Nanobody edits at the surface of a DUF2185 domain-containing protein

The surface covered by the nanobody consisted of strands flanked by short helices and loops, with a mixture of nonpolar and charged side chains. It belonged to a DUF2185 domain-containing protein from Comamonadaceae, of which the sequence below may be a single domain. All structures and outcomes described here were computed, and they remain plausible but untested predictions.

Target sequence: MTWNFLQPRNLAVITTNRVVAGENEVLHVSHDEDDGGWQFLDGAAFAEADALVVGLGRMIDSDPTLAELADLPEGFVAKRRSKSDAWVRERRV

Starting nanobody: DVQLVESGGGLVNPGGSLRLSCAASGRTFSINQMGWFRQAPGKEREFVVAITRNGIILDAVSLEGRFTISRDNAKNTVYLQINSLRPEDTAVYYCASSTVTVLNDGGRLFPRFYWGQGTLVTVSS

Computed backbone of the complex, before any changes:
């Protein structure tokens, strides 16, 4: 499989326990302007205790459709209604 | 804050096993996960394995289960069992913990990482 991100597979990124458990899909992705960090979220409400830090490679291996976002610029978010829908990108306001 | 102390590193023969320990102290109630990273000479630090507050194990796929994490909640300690050691496993192994804060401005997450001093594992022929 080709790695398309500029960041390495071991970059620390944020997700949630529901996403890791396979209970919810990743539907909201952000590439943060402040620290260059990435978040892979399901769009649902969650508590601080639900947040997890994983490697970027683990997220892509779990859901290859996330690889499309390798060129998402800092300060942008991408959202989709379901795993089968196209991503919609917008600048975070 | 959180302090982490690793122990258990050393020199081992190929095919051998080693058990690393990491004891956490301080504000341990705020820890979302604890885990292990490693850094071989001249390479970037890489994720090995972690265990979450809820007991979910997060593995690096490339290590194919040779690394097993366990936790002793009474001691705030995690252990890394390394089996079938190979020369490419030679590295400094770092214990790491993370806490995550949700920012008020729409749920952005802000991670904070705490690292131990590292413990050297050397696999010789």
């Amino acid at each position: 499989m080709t790695w398309n991100f500029l960041q390495p597979r071991n970059l620390a990124v944020i997700t949630t326990n529901r996403v890791v458990a396979g209970e919810n899909e990743v539907l909201h992705v952000s590439h943060d302007e402040d620290d260059g960090g990435w978040q892979f979220l399901d769009g649902a409400a969650f508590a601080e205790a639900d947040a997890l830090v994983v490697g970027l490679g683990r997220m892509i291996d779990s859901d290859p459709t996330l690889a499309e976002l390798a060129d998402l610029p800092e300060g942008f978010v991408a959202k989709r209604r379901s795993k089968s829908d196209a991503w919609v990108r917008e600048r975070r306001v | 804050d959180v302090q982490l102390v690793e122990s258990g590193g050393g020199l081992v023969n190929p095919g051998g096993s080693l058990r690393l320990s990491c004891a956490a102290s301080g504000r341990t109630f705020s820890i979302n996960q604890m885990g292990w990273f490693r850094q071989a000479p001249g390479k970037e630090r890489e994720f090995v394995v972690a265990i979450t507050r809820n007991g979910i194990i997060l593995d690096a796929v490339s290590l194919e289960g040779r690394f097993t994490i366990s936790r002793d909640n009474a001691k705030n300690t995690v252990y890394l069992q390394i089996n079938s050691l190979r020369p490419e496993d030679t590295a400094v192994y770092y214990c790491a913990s993370s806490t995550v804060t949700v920012l008020n401005d729409g749920g952005r997450l802000f991670p904070r990482f705490y690292w131990g001093q590292g413990t050297l594992v050397t696999v010789s022929s």

Numbering is sequential along each chain and follows no antibody scheme. At the start, the nanobody's CDR1 hydrogen-bonded to the backbone of target E48, A51 and V53, while CDR2 lay against target V20, L52 and V54. CDR3 covered a patch including target I14, Q39 and F46, and the framework reached target N10. Every edit was made in the nanobody. Each variant was built from and compared with the baseline, meaning the best design up to that point.

The first variant combined V100A and L109S in CDR3. V100 had rested on target A51, and L109 on target I14, Q39 and F46, with a backbone hydrogen bond to that glutamine. The variant was inferior by the score and could not be placed reliably on the target. Both edits removed nonpolar surface, a likely cause, although their effects were not separated.

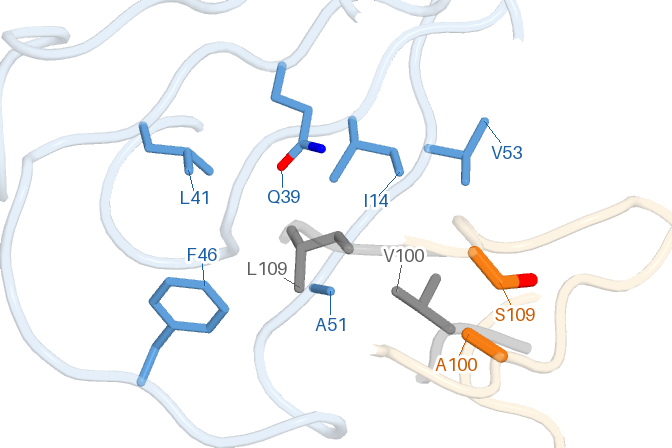
V100A and L109S laid onto the earlier pose near target I14, Q39, F46 and A51, with old side chains gray, new ones orange and target residues blue. The close-ups each come from a single predicted structure, whose polar contacts are dashed; the text counts only contacts that most of the models share.

V102A was paired with R108G, also in CDR3. V102 had met target E48 through packing and a backbone hydrogen bond, while R108 had formed a salt bridge with target D34 and leaned on target R92. The pair was expected to reduce affinity. No dependable pose emerged, perhaps because of the lost charge, the smaller side chains or the flexibility of glycine.

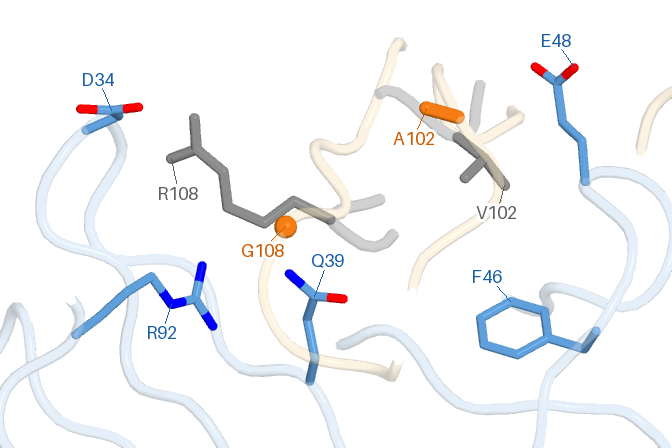
V102A and R108G near target D34, E48 and R92.

Another variant carried N32A in CDR1 and L109Y in CDR3. N32 had hydrogen-bonded to the backbone of target E48 and A51, and L109 had touched target I14, Q39 and F46. The score was essentially unchanged, and the baseline was retained. A32 made no persistent contact, whereas Y109 lay against target L41 and F46 and kept the backbone bond to target Q39. The edits may each have been neutral, or may have offset one another.

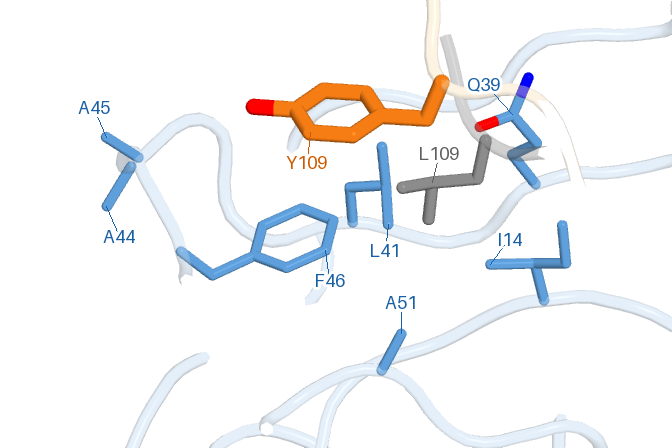
L109Y among target I14, Q39, L41 and F46.

D59V replaced a CDR2 aspartate that had only grazed target R58. This variant was inferior by the score, and its placement was uncertain. Opposite charges attract even without close contact, so the aspartate may have contributed more than its slight contact suggested.

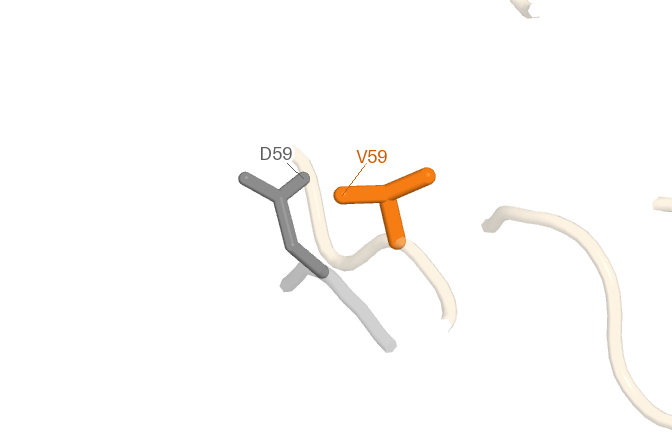
D59V, with no target residue near enough to be drawn.

L58F enlarged the neighbouring CDR2 residue, which had sat against target V20 and V54. The edit was expected to reduce affinity. The model gave no trustworthy pose, possibly because a rigid ring fitted the two valines less well than leucine did.

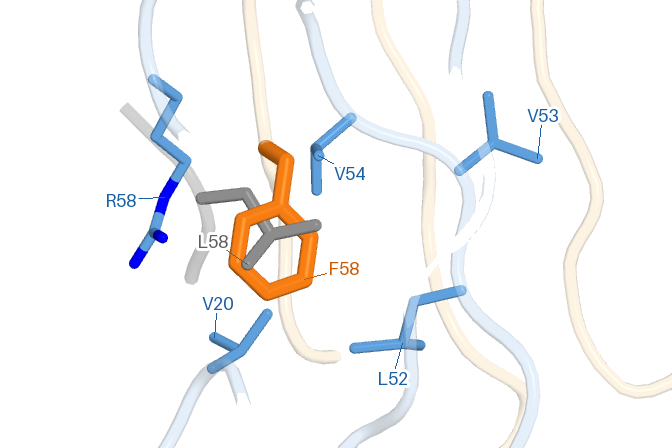
L58F beside target V20, L52 and V54.

L109F put an aromatic ring in place of the CDR3 leucine that had touched target I14, Q39 and F46. The variant was far superior by the score and became the baseline. F109 packed against target I14, T16, L41, F46 and A51 and preserved the backbone bond to target Q39. Nearby, nanobody V102 gained contact with target F46, and nanobody R108 gained a salt bridge to target D32. The ring probably filled a largely nonpolar pocket more completely and helped seat the surrounding loop.

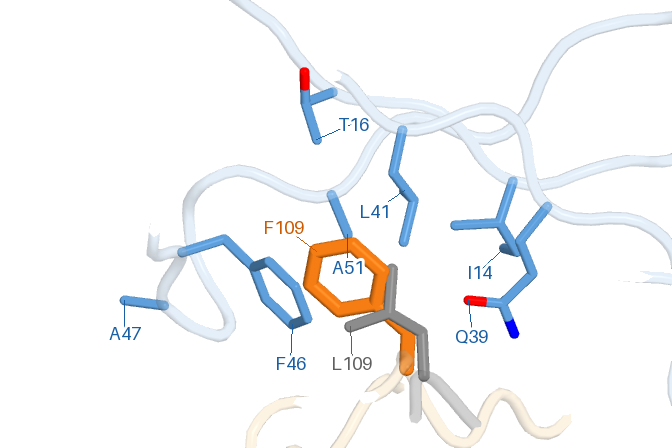
L109F among target I14, T16, L41, F46 and A51.

F109Y added a hydroxyl to the ring lying among target I14, T16, L41, F46 and A51. It was expected to reduce affinity greatly, and no reliable pose was found. Burying a hydroxyl without a partner is costly, which may have kept tyrosine from sitting as phenylalanine did. This would fit the earlier tyrosine variant, which lacked the position's packing on target I14 and only matched the leucine design.

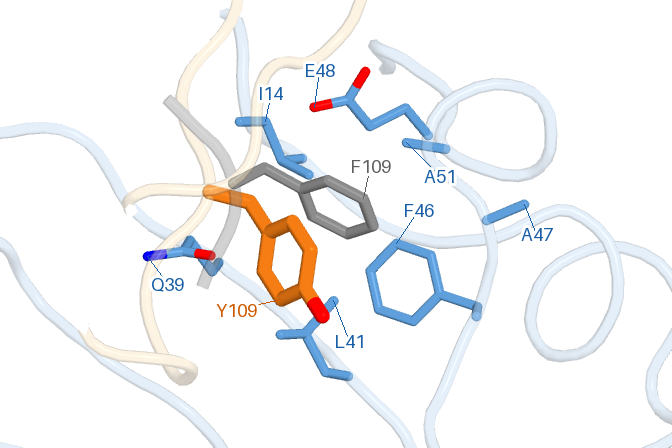
F109Y near target I14, L41, F46 and A51.

G107T introduced a side chain at a CDR3 glycine that had lightly brushed target L41, F46 and R92. The variant was inferior by the score, even though T107 hydrogen-bonded to target R92. The contacts did not explain the decline, but the loop may have relied on the backbone freedom of glycine.

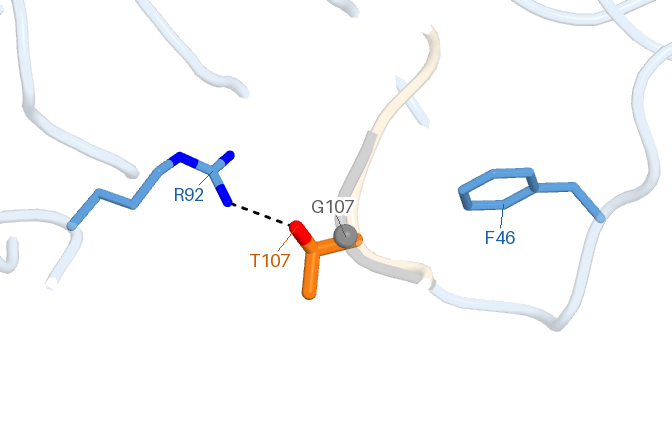
G107T beside target F46 and R92.

G107R changed the same glycine, at the margin of target L41, F46 and R92. It was expected to reduce affinity. R107 brought its positive charge close to target R92, making repulsion plausible. Since uncharged threonine had also fared worse, the loss of glycine itself may have contributed.

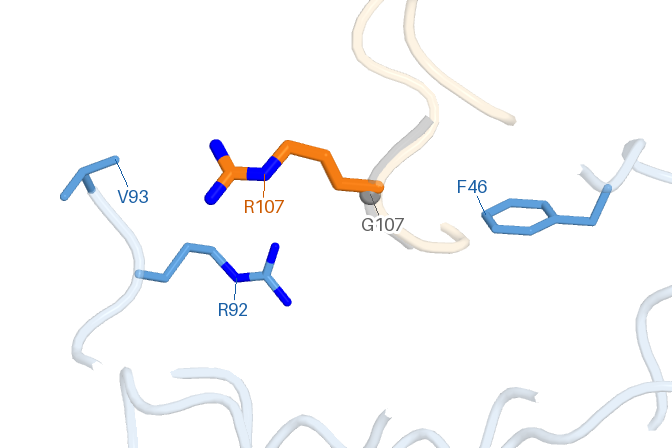
G107R beside target F46, R92 and V93.

N54T in CDR2 was combined with R108P in CDR3. N54 had scarcely reached target A49. R108 had lain against target D32, Q39 and the like-charged R92, forming salt bridges with target D32 and D34. The variant was far inferior by the score and had no dependable pose. Proline cannot form those bridges and also restricts the backbone, a likely explanation, although a role for N54T was not excluded.

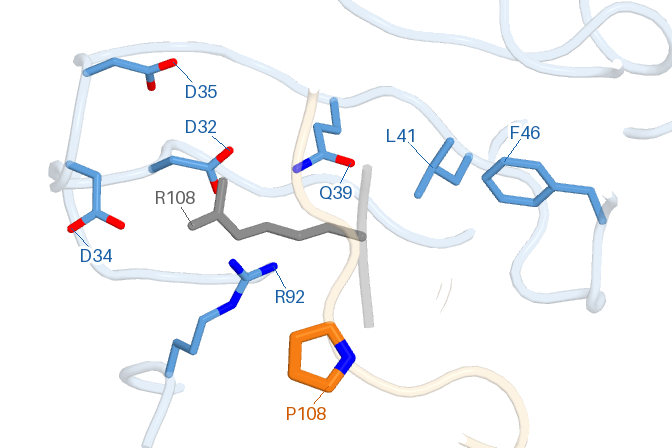
R108P near target D32, D34, Q39 and R92.

F109T exchanged the ring contacting target I14, T16, L41, F46 and A51 for a small polar side chain. A large reduction in affinity was expected, and the complex could not be modelled with confidence. Threonine was probably too short and too polar to fill the pocket.

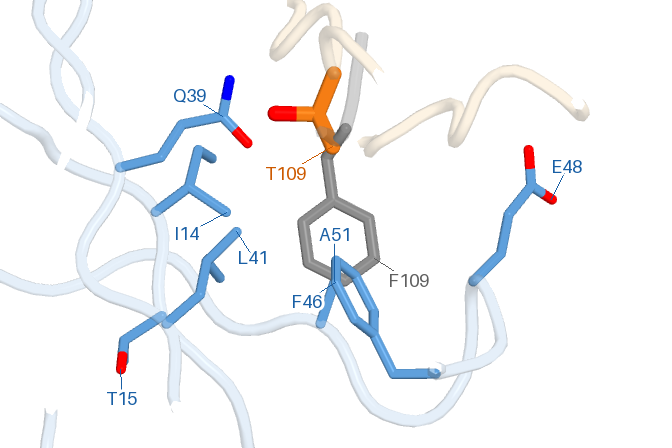
F109T near target I14, L41, F46 and A51.

L58V and R108H were made together. In CDR2, L58 had touched target V54, and in CDR3, R108 had bridged to target D32 and D34. The variant was far inferior by the score. V58 still met target V54, H108 hydrogen-bonded to target D32, Q39 and R92, and framework E44 gained contact with target P8. The salt bridges were gone, however, suggesting that a shorter, mostly neutral histidine could not stand in for arginine. The smaller residue at position 58 may have shared responsibility.

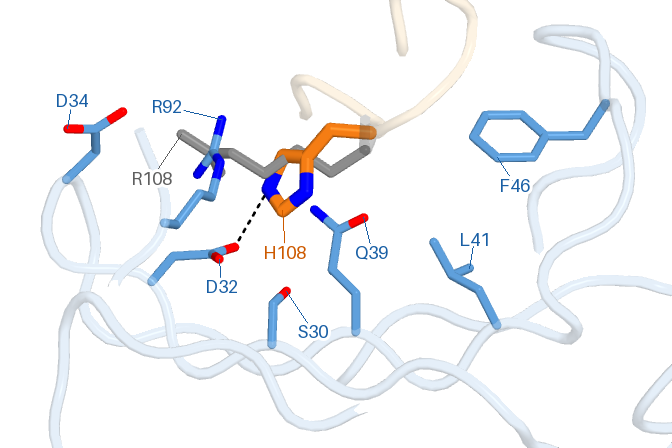
R108H near target D32, D34, Q39 and R92.

V100Y and F113W enlarged residues toward either end of CDR3. V100 had contacted target A51, and F113 had contacted target A12 and V53. The pair was expected to enhance affinity greatly, and both edits joined L109F in the baseline. Y100 reached target I14 as well as A51, while W113 rested on target V53. Framework F37 and F47 now met target A12, and the F47 backbone hydrogen-bonded to that of target N10. Nanobody T52 lost its contact with target L52, and nanobody V102 lost its backbone bond to target E48. The larger rings may have covered the nonpolar strands better and favored framework contact, but neither edit could be credited alone.

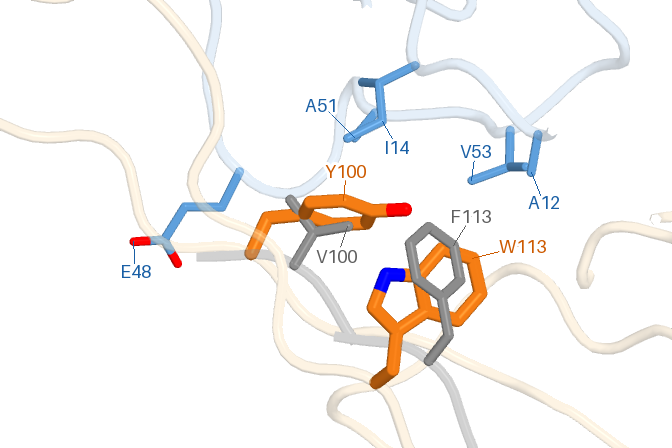
V100Y and F113W near target A12, I14, A51 and V53.

Y100W was paired with T101Y in CDR3. Y100 had lain on target I14 and A51, and T101 had only skimmed target E48. The variant was inferior by the score. W100 touched target I14, E48, A51 and V53, while Y101 remained marginal to target E48. The wider contact did not account for the result, and either bulky ring might have strained the loop.

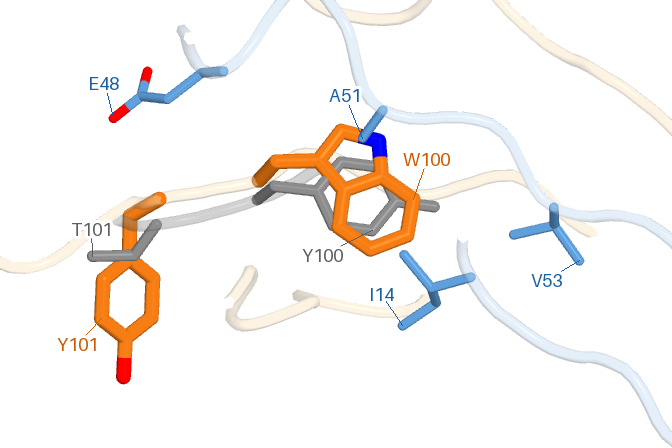
Y100W and T101Y near target I14, E48, A51 and V53.

R108Y and F109N altered adjacent CDR3 residues. R108 had paired with target D32 and D34, and F109 had occupied the pocket around target I14, L41 and F46, by now also touching target E48 and D50. The variant was expected to reduce affinity sharply. The pose shifted, leaving Y108 without a stable partner and N109 hydrogen-bonded to the backbone of target N10 and A12. Framework E46 and F47 lost their bonds to target N10. Removing both the charge and the ring probably left the loop unanchored from its original site.

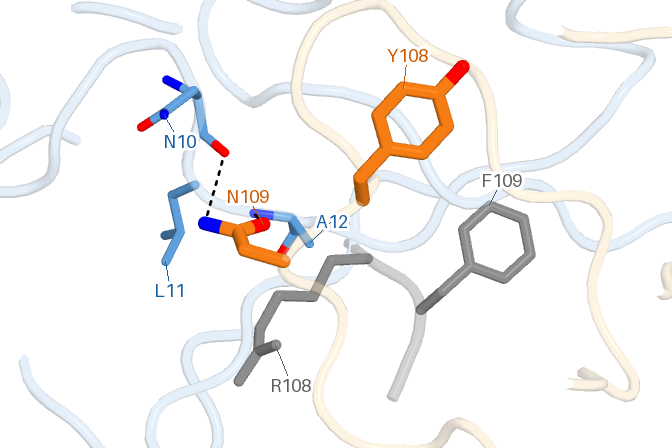
R108Y and F109N near target N10, L11 and A12, with the old nanobody laid onto the new pose.

I57D placed an acid at a CDR2 position that had made a backbone hydrogen bond to target R58. Predicted affinity was about the same, and the edit was not carried forward. D57 kept that bond and formed no salt bridge, so the side chain probably mattered little to a contact made through the main chain.

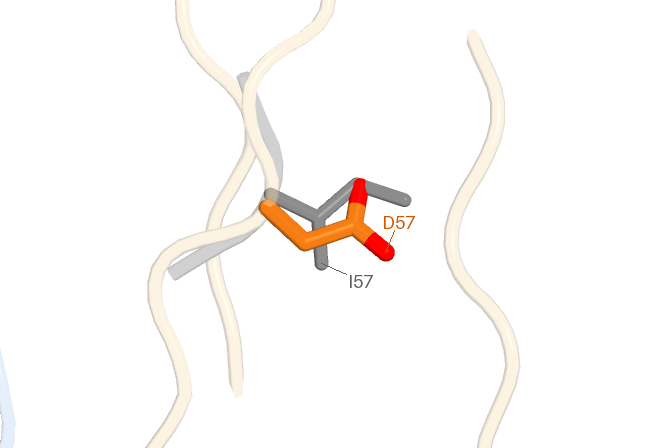
I57D, with no target residue close enough to appear.

V102P and G107P introduced prolines into CDR3. V102 had rested on target F46 and E48, and G107 had grazed target L41, F46 and R92. The variant was far inferior by the score. P102 touched target F46, A47 and E48, while P107 touched target H28 and F46 and made a backbone bond to the histidine. Nanobody D105 gained a salt bridge and a backbone bond to target R92, but nanobody R108 and F109 lost their packing on target Q39 and D50, respectively. One or both prolines may have forced an unfavorable loop shape that the new contacts could not repay.

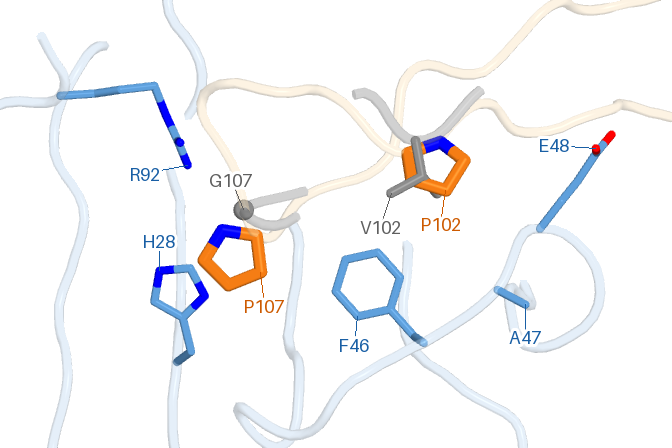
V102P and G107P near target H28, F46, A47, E48 and R92.

P111A replaced a CDR3 proline that had pressed against target I14. The edit was expected to reduce affinity. A111 hardly reached that residue, and nanobody R108 and F109 again lost their packing on target Q39 and D50. Nanobody T52, V102 and D105 gained contacts with target L52, A47 and R92, respectively. Proline at this position probably both covered the isoleucine and held the neighbouring loop in shape.

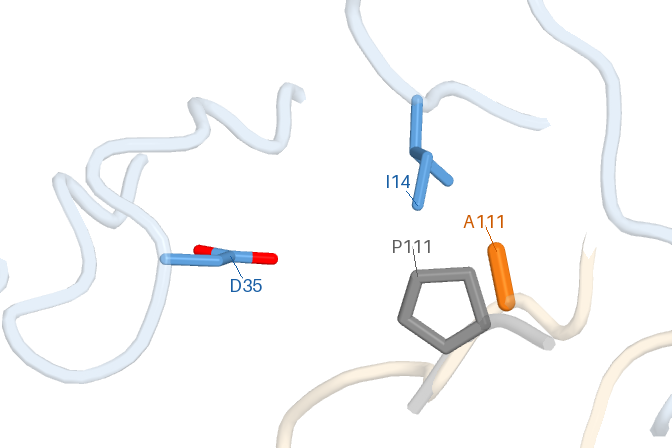
P111A beside target I14 and D35.

S98Y enlarged a serine near the base of CDR3 that had been in faint contact with target V53. The variant was far inferior by the score. Y98 did pack against that valine, so the contacts offered no explanation. Crowding at the base of the loop was one possibility.

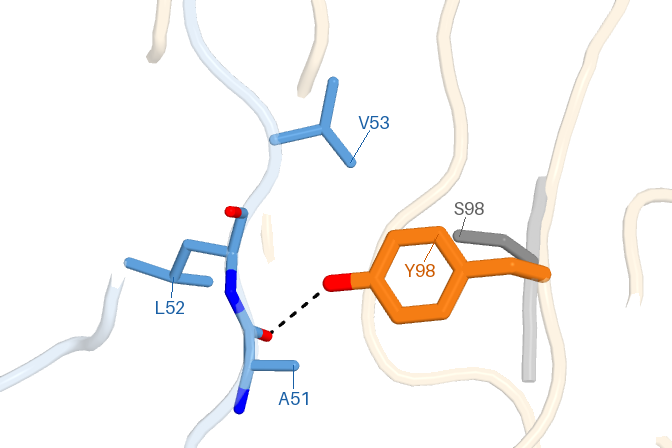
S98Y near target A51, L52 and V53.

The best design overall carried V100Y, L109F and F113W. It was far superior to the starting nanobody by the score, and its interface was predicted with confidence.

Final nanobody: DVQLVESGGGLVNPGGSLRLSCAASGRTFSINQMGWFRQAPGKEREFVVAITRNGIILDAVSLEGRFTISRDNAKNTVYLQINSLRPEDTAVYYCASSTYTVLNDGGRFFPRWYWGQGTLVTVSS

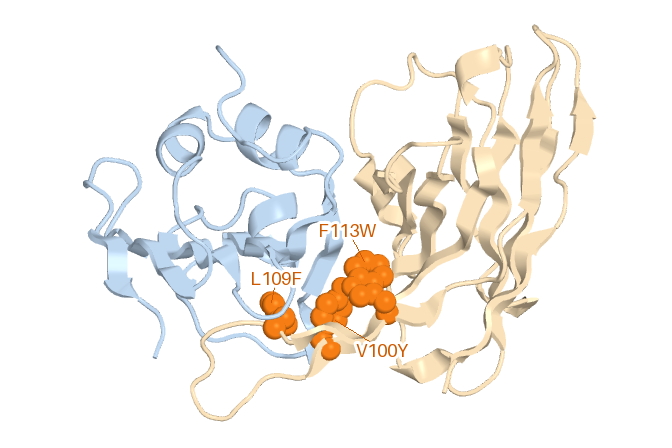
The whole final complex, with the target pale blue, the nanobody pale orange and the side chains from V100Y, L109F and F113W as orange spheres.

Taken together, the predictions favored a binder whose CDR3 covered the target's nonpolar patch and supplied a positive charge to the acidic residues beside it. The clearest preference was for phenylalanine at nanobody position 109, among target I14, T16, L41, F46 and A51. Tyrosine at 100 and tryptophan at 113 were favored as a pair over target I14, A51 and V53. Arginine at 108 appeared to suit target D32 and D34, although it was only ever replaced alongside another edit. Glycine at 107, proline at 111 and the small serine at 98 were preferred to the replacements tried, probably in part for loop shape. Outside CDR3, the predictions favored leucine at 58 against target V20 and V54, and aspartate at 59, which formed a salt bridge with target R58 in the final model. Nanobody Q33 on target V53 and framework contacts around target N10 and A12 extended the interface but were not varied.

The predictions argued against polar or smaller side chains at nanobody position 109, loss of the charge at 59 or probably 108, a positive charge at 107 beside target R92, aromatic rings at 58 or 98, and prolines at 102 and 107 together. Additional contacts alone did not ensure higher predicted affinity. Added bulk appeared to help where it met nonpolar target surface and the loop could accommodate it.